Researcher: The target is bacterial chorismate mutase: MIETLKVPDDCATMDEVRAGVDRTDRELVALLERRFGYMRAAARIKQERAAVRDEARKSAVIAAARSDAEARGLPSDAIADIWDRLVEASIAYEFDEWDRLRS

The starting minibinder is: SSAEELRRFEAMIRKFRAMLEAYEGFFEKHGGYLSEGDQAEVRRLLRRAAELLAAARVEEAEEVAREFYSITDALDRLLQKVAPYLRRQ

The predicted pose of the binder on its target:
Amino acid sequence: MIETLKVPDDCATMDEVRAGVDRTDRELVALLERRFGYMRAAARIKQERAAVRDEARKSAVIAAARSDAEARGLPSDAIADIWDRLVEASIAYEFDEWDRLRS
Amino acid sequence: SSAEELRRFEAMIRKFRAMLEAYEGFFEKHGGYLSEGDQAEVRRLLRRAAELLAAARVEEAEEVAREFYSITDALDRLLQKVAPYLRRQ
Repeated sequence: MIETLKVPDDCATMDEVRAGVDRTDRELVALLERRFGYMRAAARIKQERAAVRDEARKSAVIAAARSDAEARGLPSDAIADIWDRLVEASIAYEFDEWDRLRS
Repeated sequence: SSAEELRRFEAMIRKFRAMLEAYEGFFEKHGGYLSEGDQAEVRRLLRRAAELLAAARVEEAEEVAREFYSITDALDRLLQKVAPYLRRQ
């Protein structure tokens, strides 16, 4: 039996909360799949391996995520830390992909 | 609605200002490794971005975004020149 997911404000039980979080986590991973797809596209397009890591751009991307988190009332420092880890994982993945495409 | 459009525009401007501040901070910290000509160009681009955001209007949102990203693409190319000096740390 499939139960309808409730939005956060409508949850009355922990079973409803867990179901909502579980679905949200799946959706988050699907978005990460798309985001890492763009890392593969970037690896294909960049002509120099050194261009994969751009520290000024990294700083700007994290600042944008922090700002959006703050505007949404989220813990913006924690979101920025998550984004730093995501960007570093993305850079590592993009290096590997860049090398793979030219092997 | 106009109210939704304005809220989206204001969020975009806040985001771009946060990005611009990050570029300014990076340049302040590491820009000394650039040639004087490149430093002057970075300052010009930072100033142009600041002016763009200060003058931006909601009906110009798409044009503002295109120009802002054009400026940050140029900043990325110039500031990437400091990368060799960062690996020493």

Modeller: All structures and binding effects here are computed, not measured.

Researcher: Could you estimate whether A18→L + M19→W + F26→L in the binder strengthens, weakens or preserves binding?

Modeller: Weakens it greatly, by this estimate. Originally, these first-helix positions touch the target's A63, A60/A64 and E55/A56, respectively. The mutant has no reliable pose. Extra bulk at 18 and 19 may crowd the target's alanine-rich helix, but no substitution is isolated.

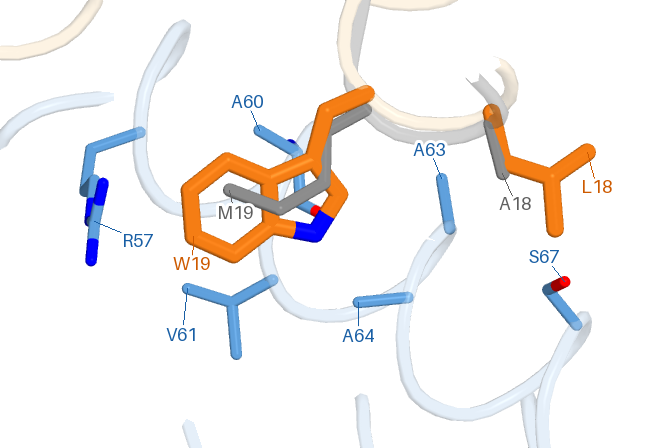
M19→W and A18→L are overlaid on the earlier pose near target A60, A63 and A64, with old side chains gray, new ones orange and target residues blue. The close-ups each come from a single predicted structure, whose polar contacts are dashed; the discussion ignores those that don't recur across predictions.

Researcher: Is binding worse or better with R14→L + D76→N + L86→H?

Modeller: Much worse, as predicted. Binder R14 originally grazes target S67 and A71, third-helix D76 meets target D54 and R57, and loop residue L86 touches target E55. The mutant cannot be placed confidently, leaving the cause unclear.

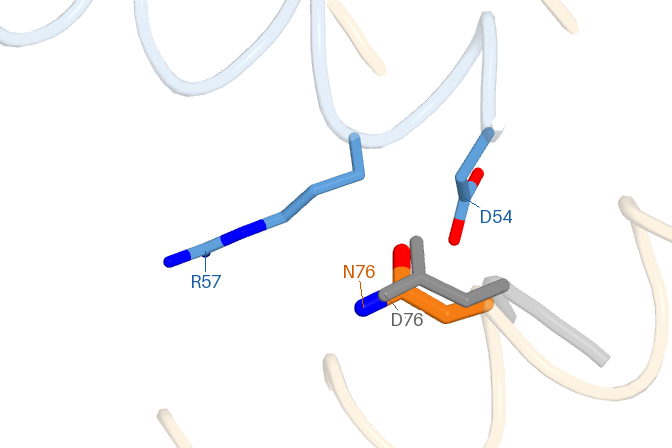
D76→N is shown beside target D54 and R57.

Researcher: Will the target be bound less tightly after R14→K + A22→K + F26→R?

Modeller: Yes, far less tightly in the prediction, with no dependable pose. Binder A22 sits against target S59 and A60, and F26 against target E55 and A56. Long, charged replacements plausibly disrupt that packing.

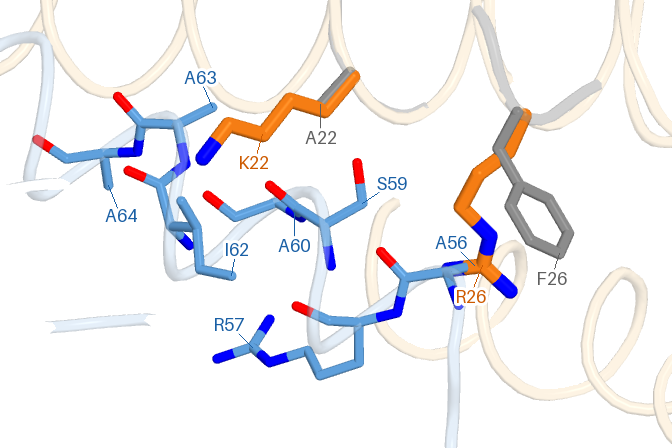
A22→K and F26→R are overlaid on the earlier pose near target A56, S59 and A60.

Researcher: Should I prioritize D76→S when choosing binders to make?

Modeller: Yes; predicted binding rises, making this the current lead. The binder's aspartate sits close to target D54, another negative charge. Serine hydrogen-bonds to D54 instead, probably turning a repulsion into an attraction.

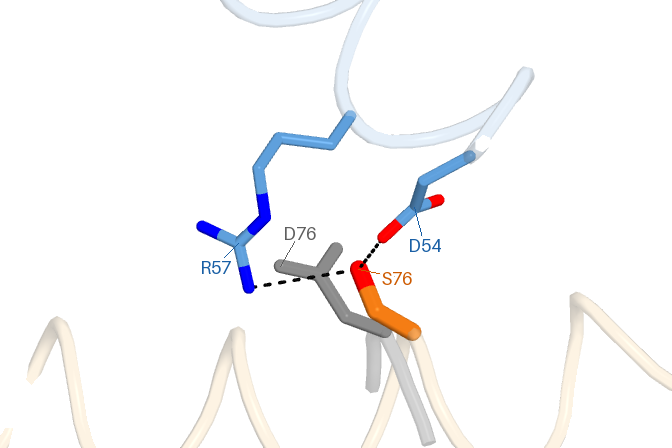
D76→S is shown beside target D54 and R57.

Researcher: Tell me whether the A11→R + K15→A + S76→N mutant gains or loses affinity.

Modeller: It loses much of its predicted affinity and has no reliable pose. In the current lead, A11 makes no steady contact, K15 rests on target A64, and S76 bonds to target D54. Disturbing either contact could be responsible.

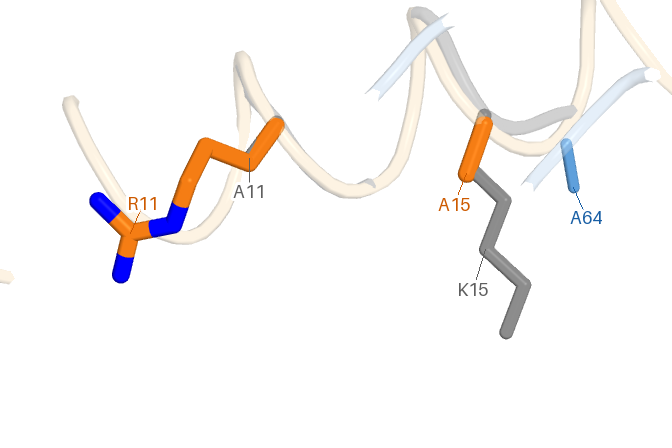
K15→A and A11→R are overlaid on the earlier pose, with target A64 drawn.

Researcher: What is your best estimate for Y23→I?

Modeller: It weakens binding, by this estimate. The first-helix tyrosine spans target A56, R57 and A60; isoleucine reaches only A60, which binder A22 stops touching. The ring's breadth seems useful.

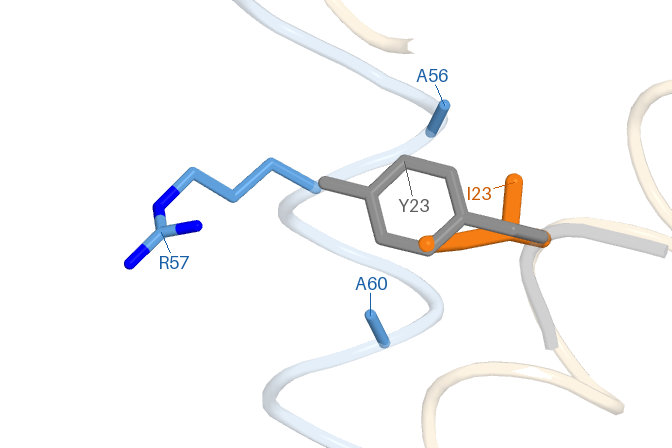
Y23→I is shown against target A56, R57 and A60.

Researcher: Is binding worse or better with K15→E + S76→P + L86→Q?

Modeller: Far worse, as modelled. Binder E15 leaves target A64 for the like-charged D68, P76 only brushes target D54, and Q86 still touches target E55. Repulsion, the lost hydrogen bond and proline's strain on a helix could all contribute.

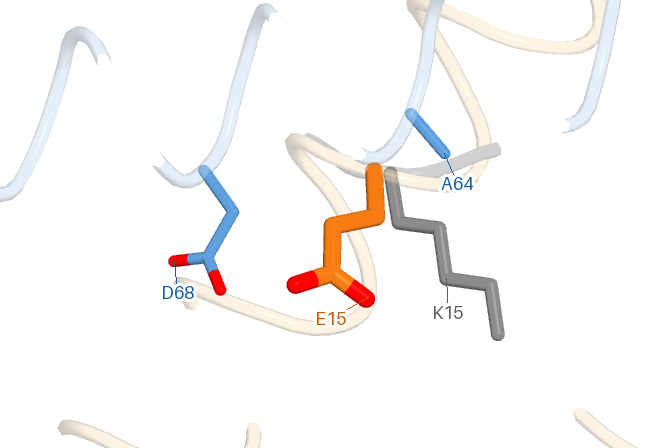
K15→E is shown near target A64 and D68.

Researcher: Will the target be bound less tightly after R7→A + A11→R + K15→I?

Modeller: No, more tightly by prediction, so all three join S76 in the current lead. Binder I15 keeps the contact with target A64 and adds D68. Position 7 has no steady contact either way, while R11 approaches the target's like-charged R72. Broader packing at 15 is a plausible reason, though it isn't isolated.

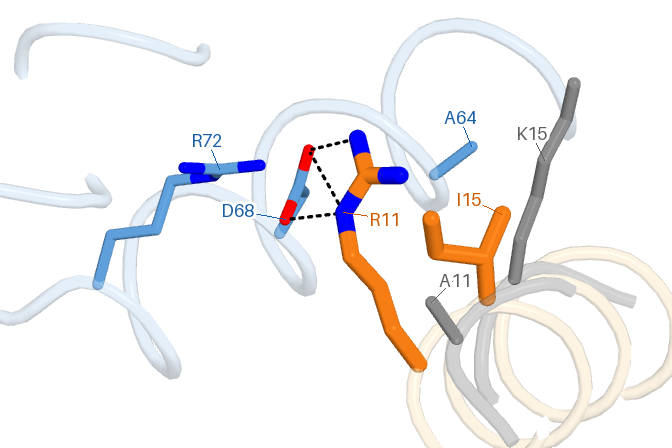
K15→I and A11→R are shown with target A64, D68 and R72.

Researcher: Should I prioritize Y23→E?

Modeller: No; predicted binding falls sharply, and no convincing pose remains. Glutamate probably cannot replace the ring's coverage of target A56, R57 and A60, even with that arginine nearby.

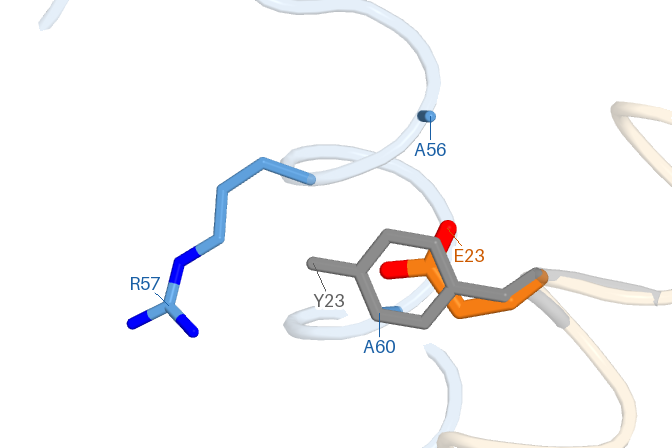
Y23→E is overlaid on the earlier pose near target A56, R57 and A60.

Researcher: Tell me whether R11→A + I15→R + S76→D gains or loses affinity.

Modeller: It loses predicted affinity. Position 11 sheds its like-charge pairing, R15 forms a salt bridge with target D68, and binder Q80 gains a bond to target A50's backbone. However, D76 again faces target D54, while binder Y23 and Q80 lose their packing on target R57 and D54, respectively. Those costs apparently outweigh the gains.

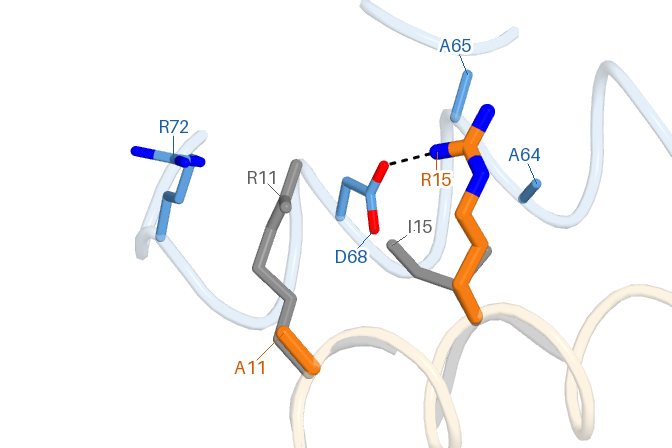
I15→R and R11→A are shown with target A64, D68 and R72.

Researcher: Would you expect S76→Y to strengthen, weaken or preserve binding?

Modeller: Weaken it, by this estimate. Tyrosine lies against target D54 without serine's hydrogen bond. Binder L79 loses target A56, and binder Q80 loses target D54 while gaining a bond to A50's backbone. The ring may displace its neighbours.

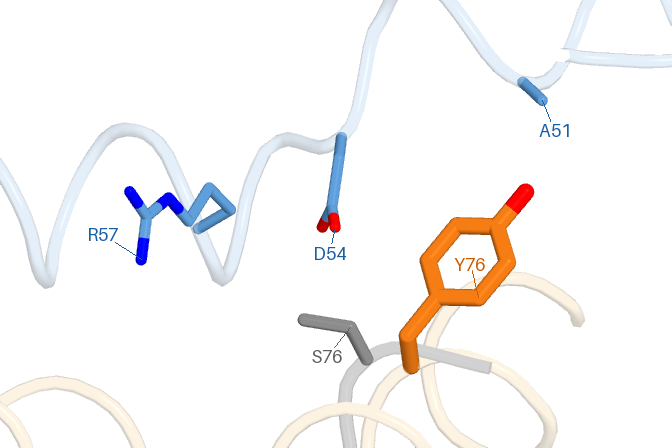
S76→Y is shown with target A51, D54 and R57.

Researcher: Is binding worse or better with F26→I + L79→I + Q80→L?

Modeller: Much worse, computationally. Binder Q80 hydrogen-bonds to the backbone of target A51 and R53, whereas leucine merely touches A51. I26 trades target E55 for S59, I79 keeps target A56, and binder Y23 loses target R57. The missing bonds are a likely cost, but the substitutions cannot be separated.

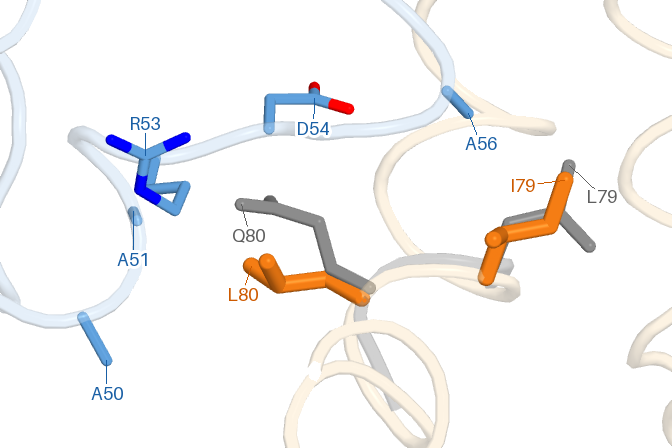
Q80→L and L79→I are shown with target A51, R53, D54 and A56.

Researcher: Will the target be bound less tightly after Q80→Y alone?

Modeller: Yes, far less tightly, the prediction says, and the pose becomes uncertain. Tyrosine is polar too, but its rigid ring probably cannot reproduce the amide's bonds to the target backbone.

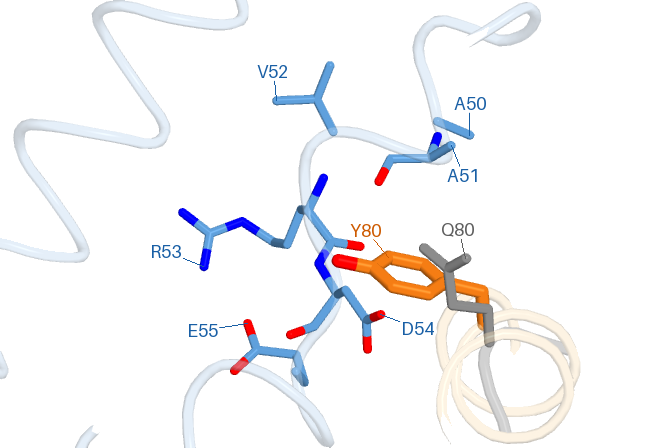
Q80→Y is overlaid on the earlier pose near target A51, R53 and D54.

Researcher: Should I prioritize R14→Y + M19→Q + F26→Y?

Modeller: No; expected binding falls. Binder Y14 gains a hydrogen bond to target S67's backbone, and Q19 and Y26 keep their predecessors' partners, but binder L86 loses target E55. The contacts explain little; polar glutamine may suit target A60 and A64 less than methionine does.

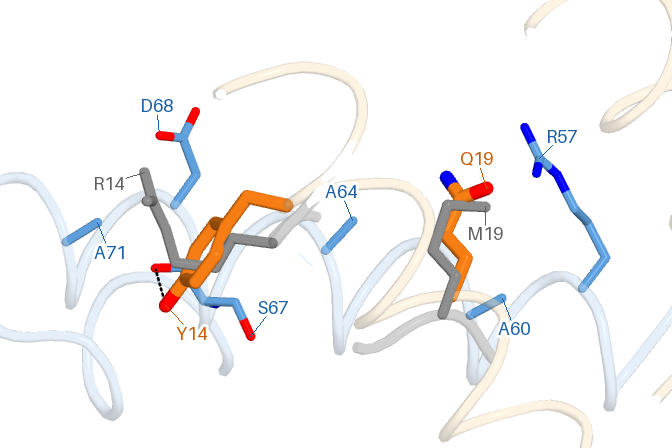
M19→Q and R14→Y are shown with target A60, A64, S67 and A71.

Researcher: Tell me whether the A22→Q mutant gains or loses affinity.

Modeller: It loses predicted affinity heavily, with no trustworthy pose. Alanine's methyl group nestles against target S59 and A60, where glutamine probably lacks room.

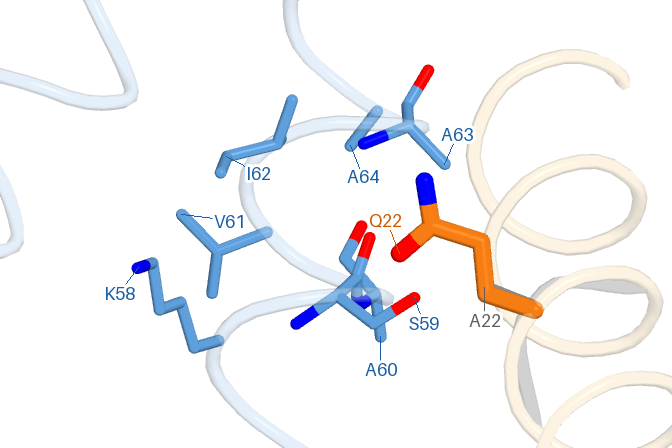
A22→Q is overlaid on the earlier pose near target S59, A60 and A63.

Researcher: What is your best estimate for L79→Q?

Modeller: It weakens binding greatly, by this estimate. The third-helix leucine covers target A56, and the mutant cannot be placed reliably. A polar amide is presumably a poor partner for that methyl group.

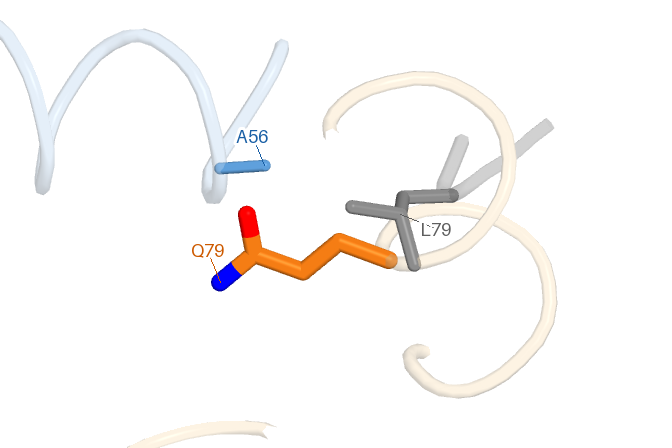
L79→Q is shown beside target A56.

Researcher: Is binding worse or better with A22→M?

Modeller: Far worse in the prediction, leaving no credible pose. Nonpolar methionine fares as badly as glutamine, suggesting that size is the constraint beside target S59 and A60.

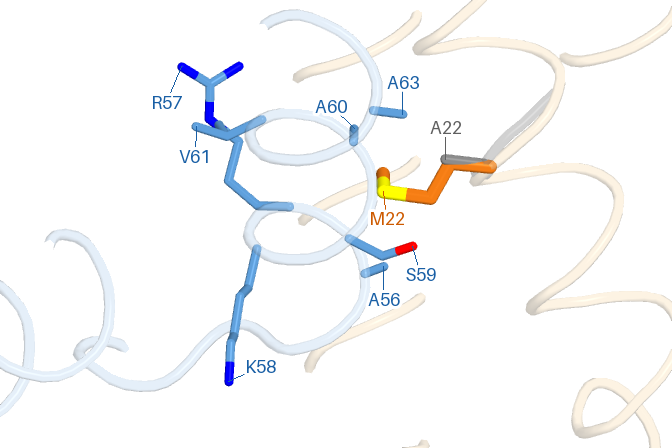
A22→M is overlaid on the earlier pose near target S59, A60 and A63.

Researcher: Which design is best overall?

Modeller: The current lead, carrying R7→A + A11→R + K15→I + D76→S, has a confidently modelled interface and is predicted to bind far better than the start. Its sequence is: SSAEELARFERMIRIFRAMLEAYEGFFEKHGGYLSEGDQAEVRRLLRRAAELLAAARVEEAEEVAREFYSITDALSRLLQKVAPYLRRQ

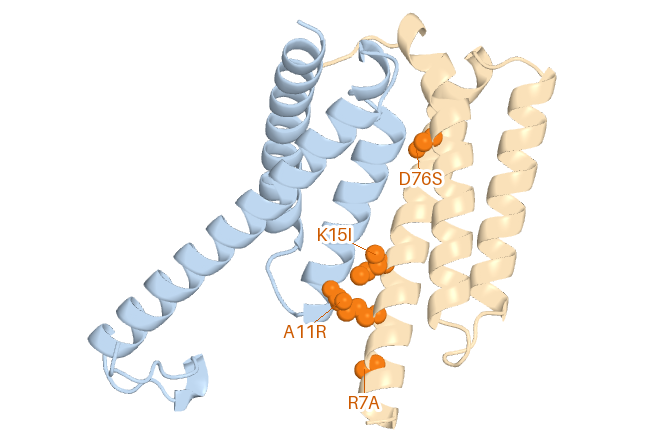
The final complex shows the target in pale blue, the binder in pale orange and side chains that differ from the start as orange spheres.

Researcher: What does this target want from a binder?

Modeller: The predictions favor close, largely nonpolar packing along the target's A56, A60, A63 and A64. On the binder, single substitutions support a small alanine at 22, a broad aromatic ring at 23 and a hydrophobic leucine at 79. Binder I15, A18, M19, F26 and L86 extend the interface, though their evidence comes only from combined changes.

At the target's A51 to D54 stretch, the predictions favor well-fitted hydrogen bonding: serine at binder position 76 for D54, and glutamine at 80 for the backbone. They argue against bulk at 22, large rings at 76 or 80, glutamate at 23, a polar residue at 79, and negative charge facing target D54 or, less certainly, D68. A new salt bridge or hydrogen bond need not improve predicted binding when existing contacts are lost alongside it.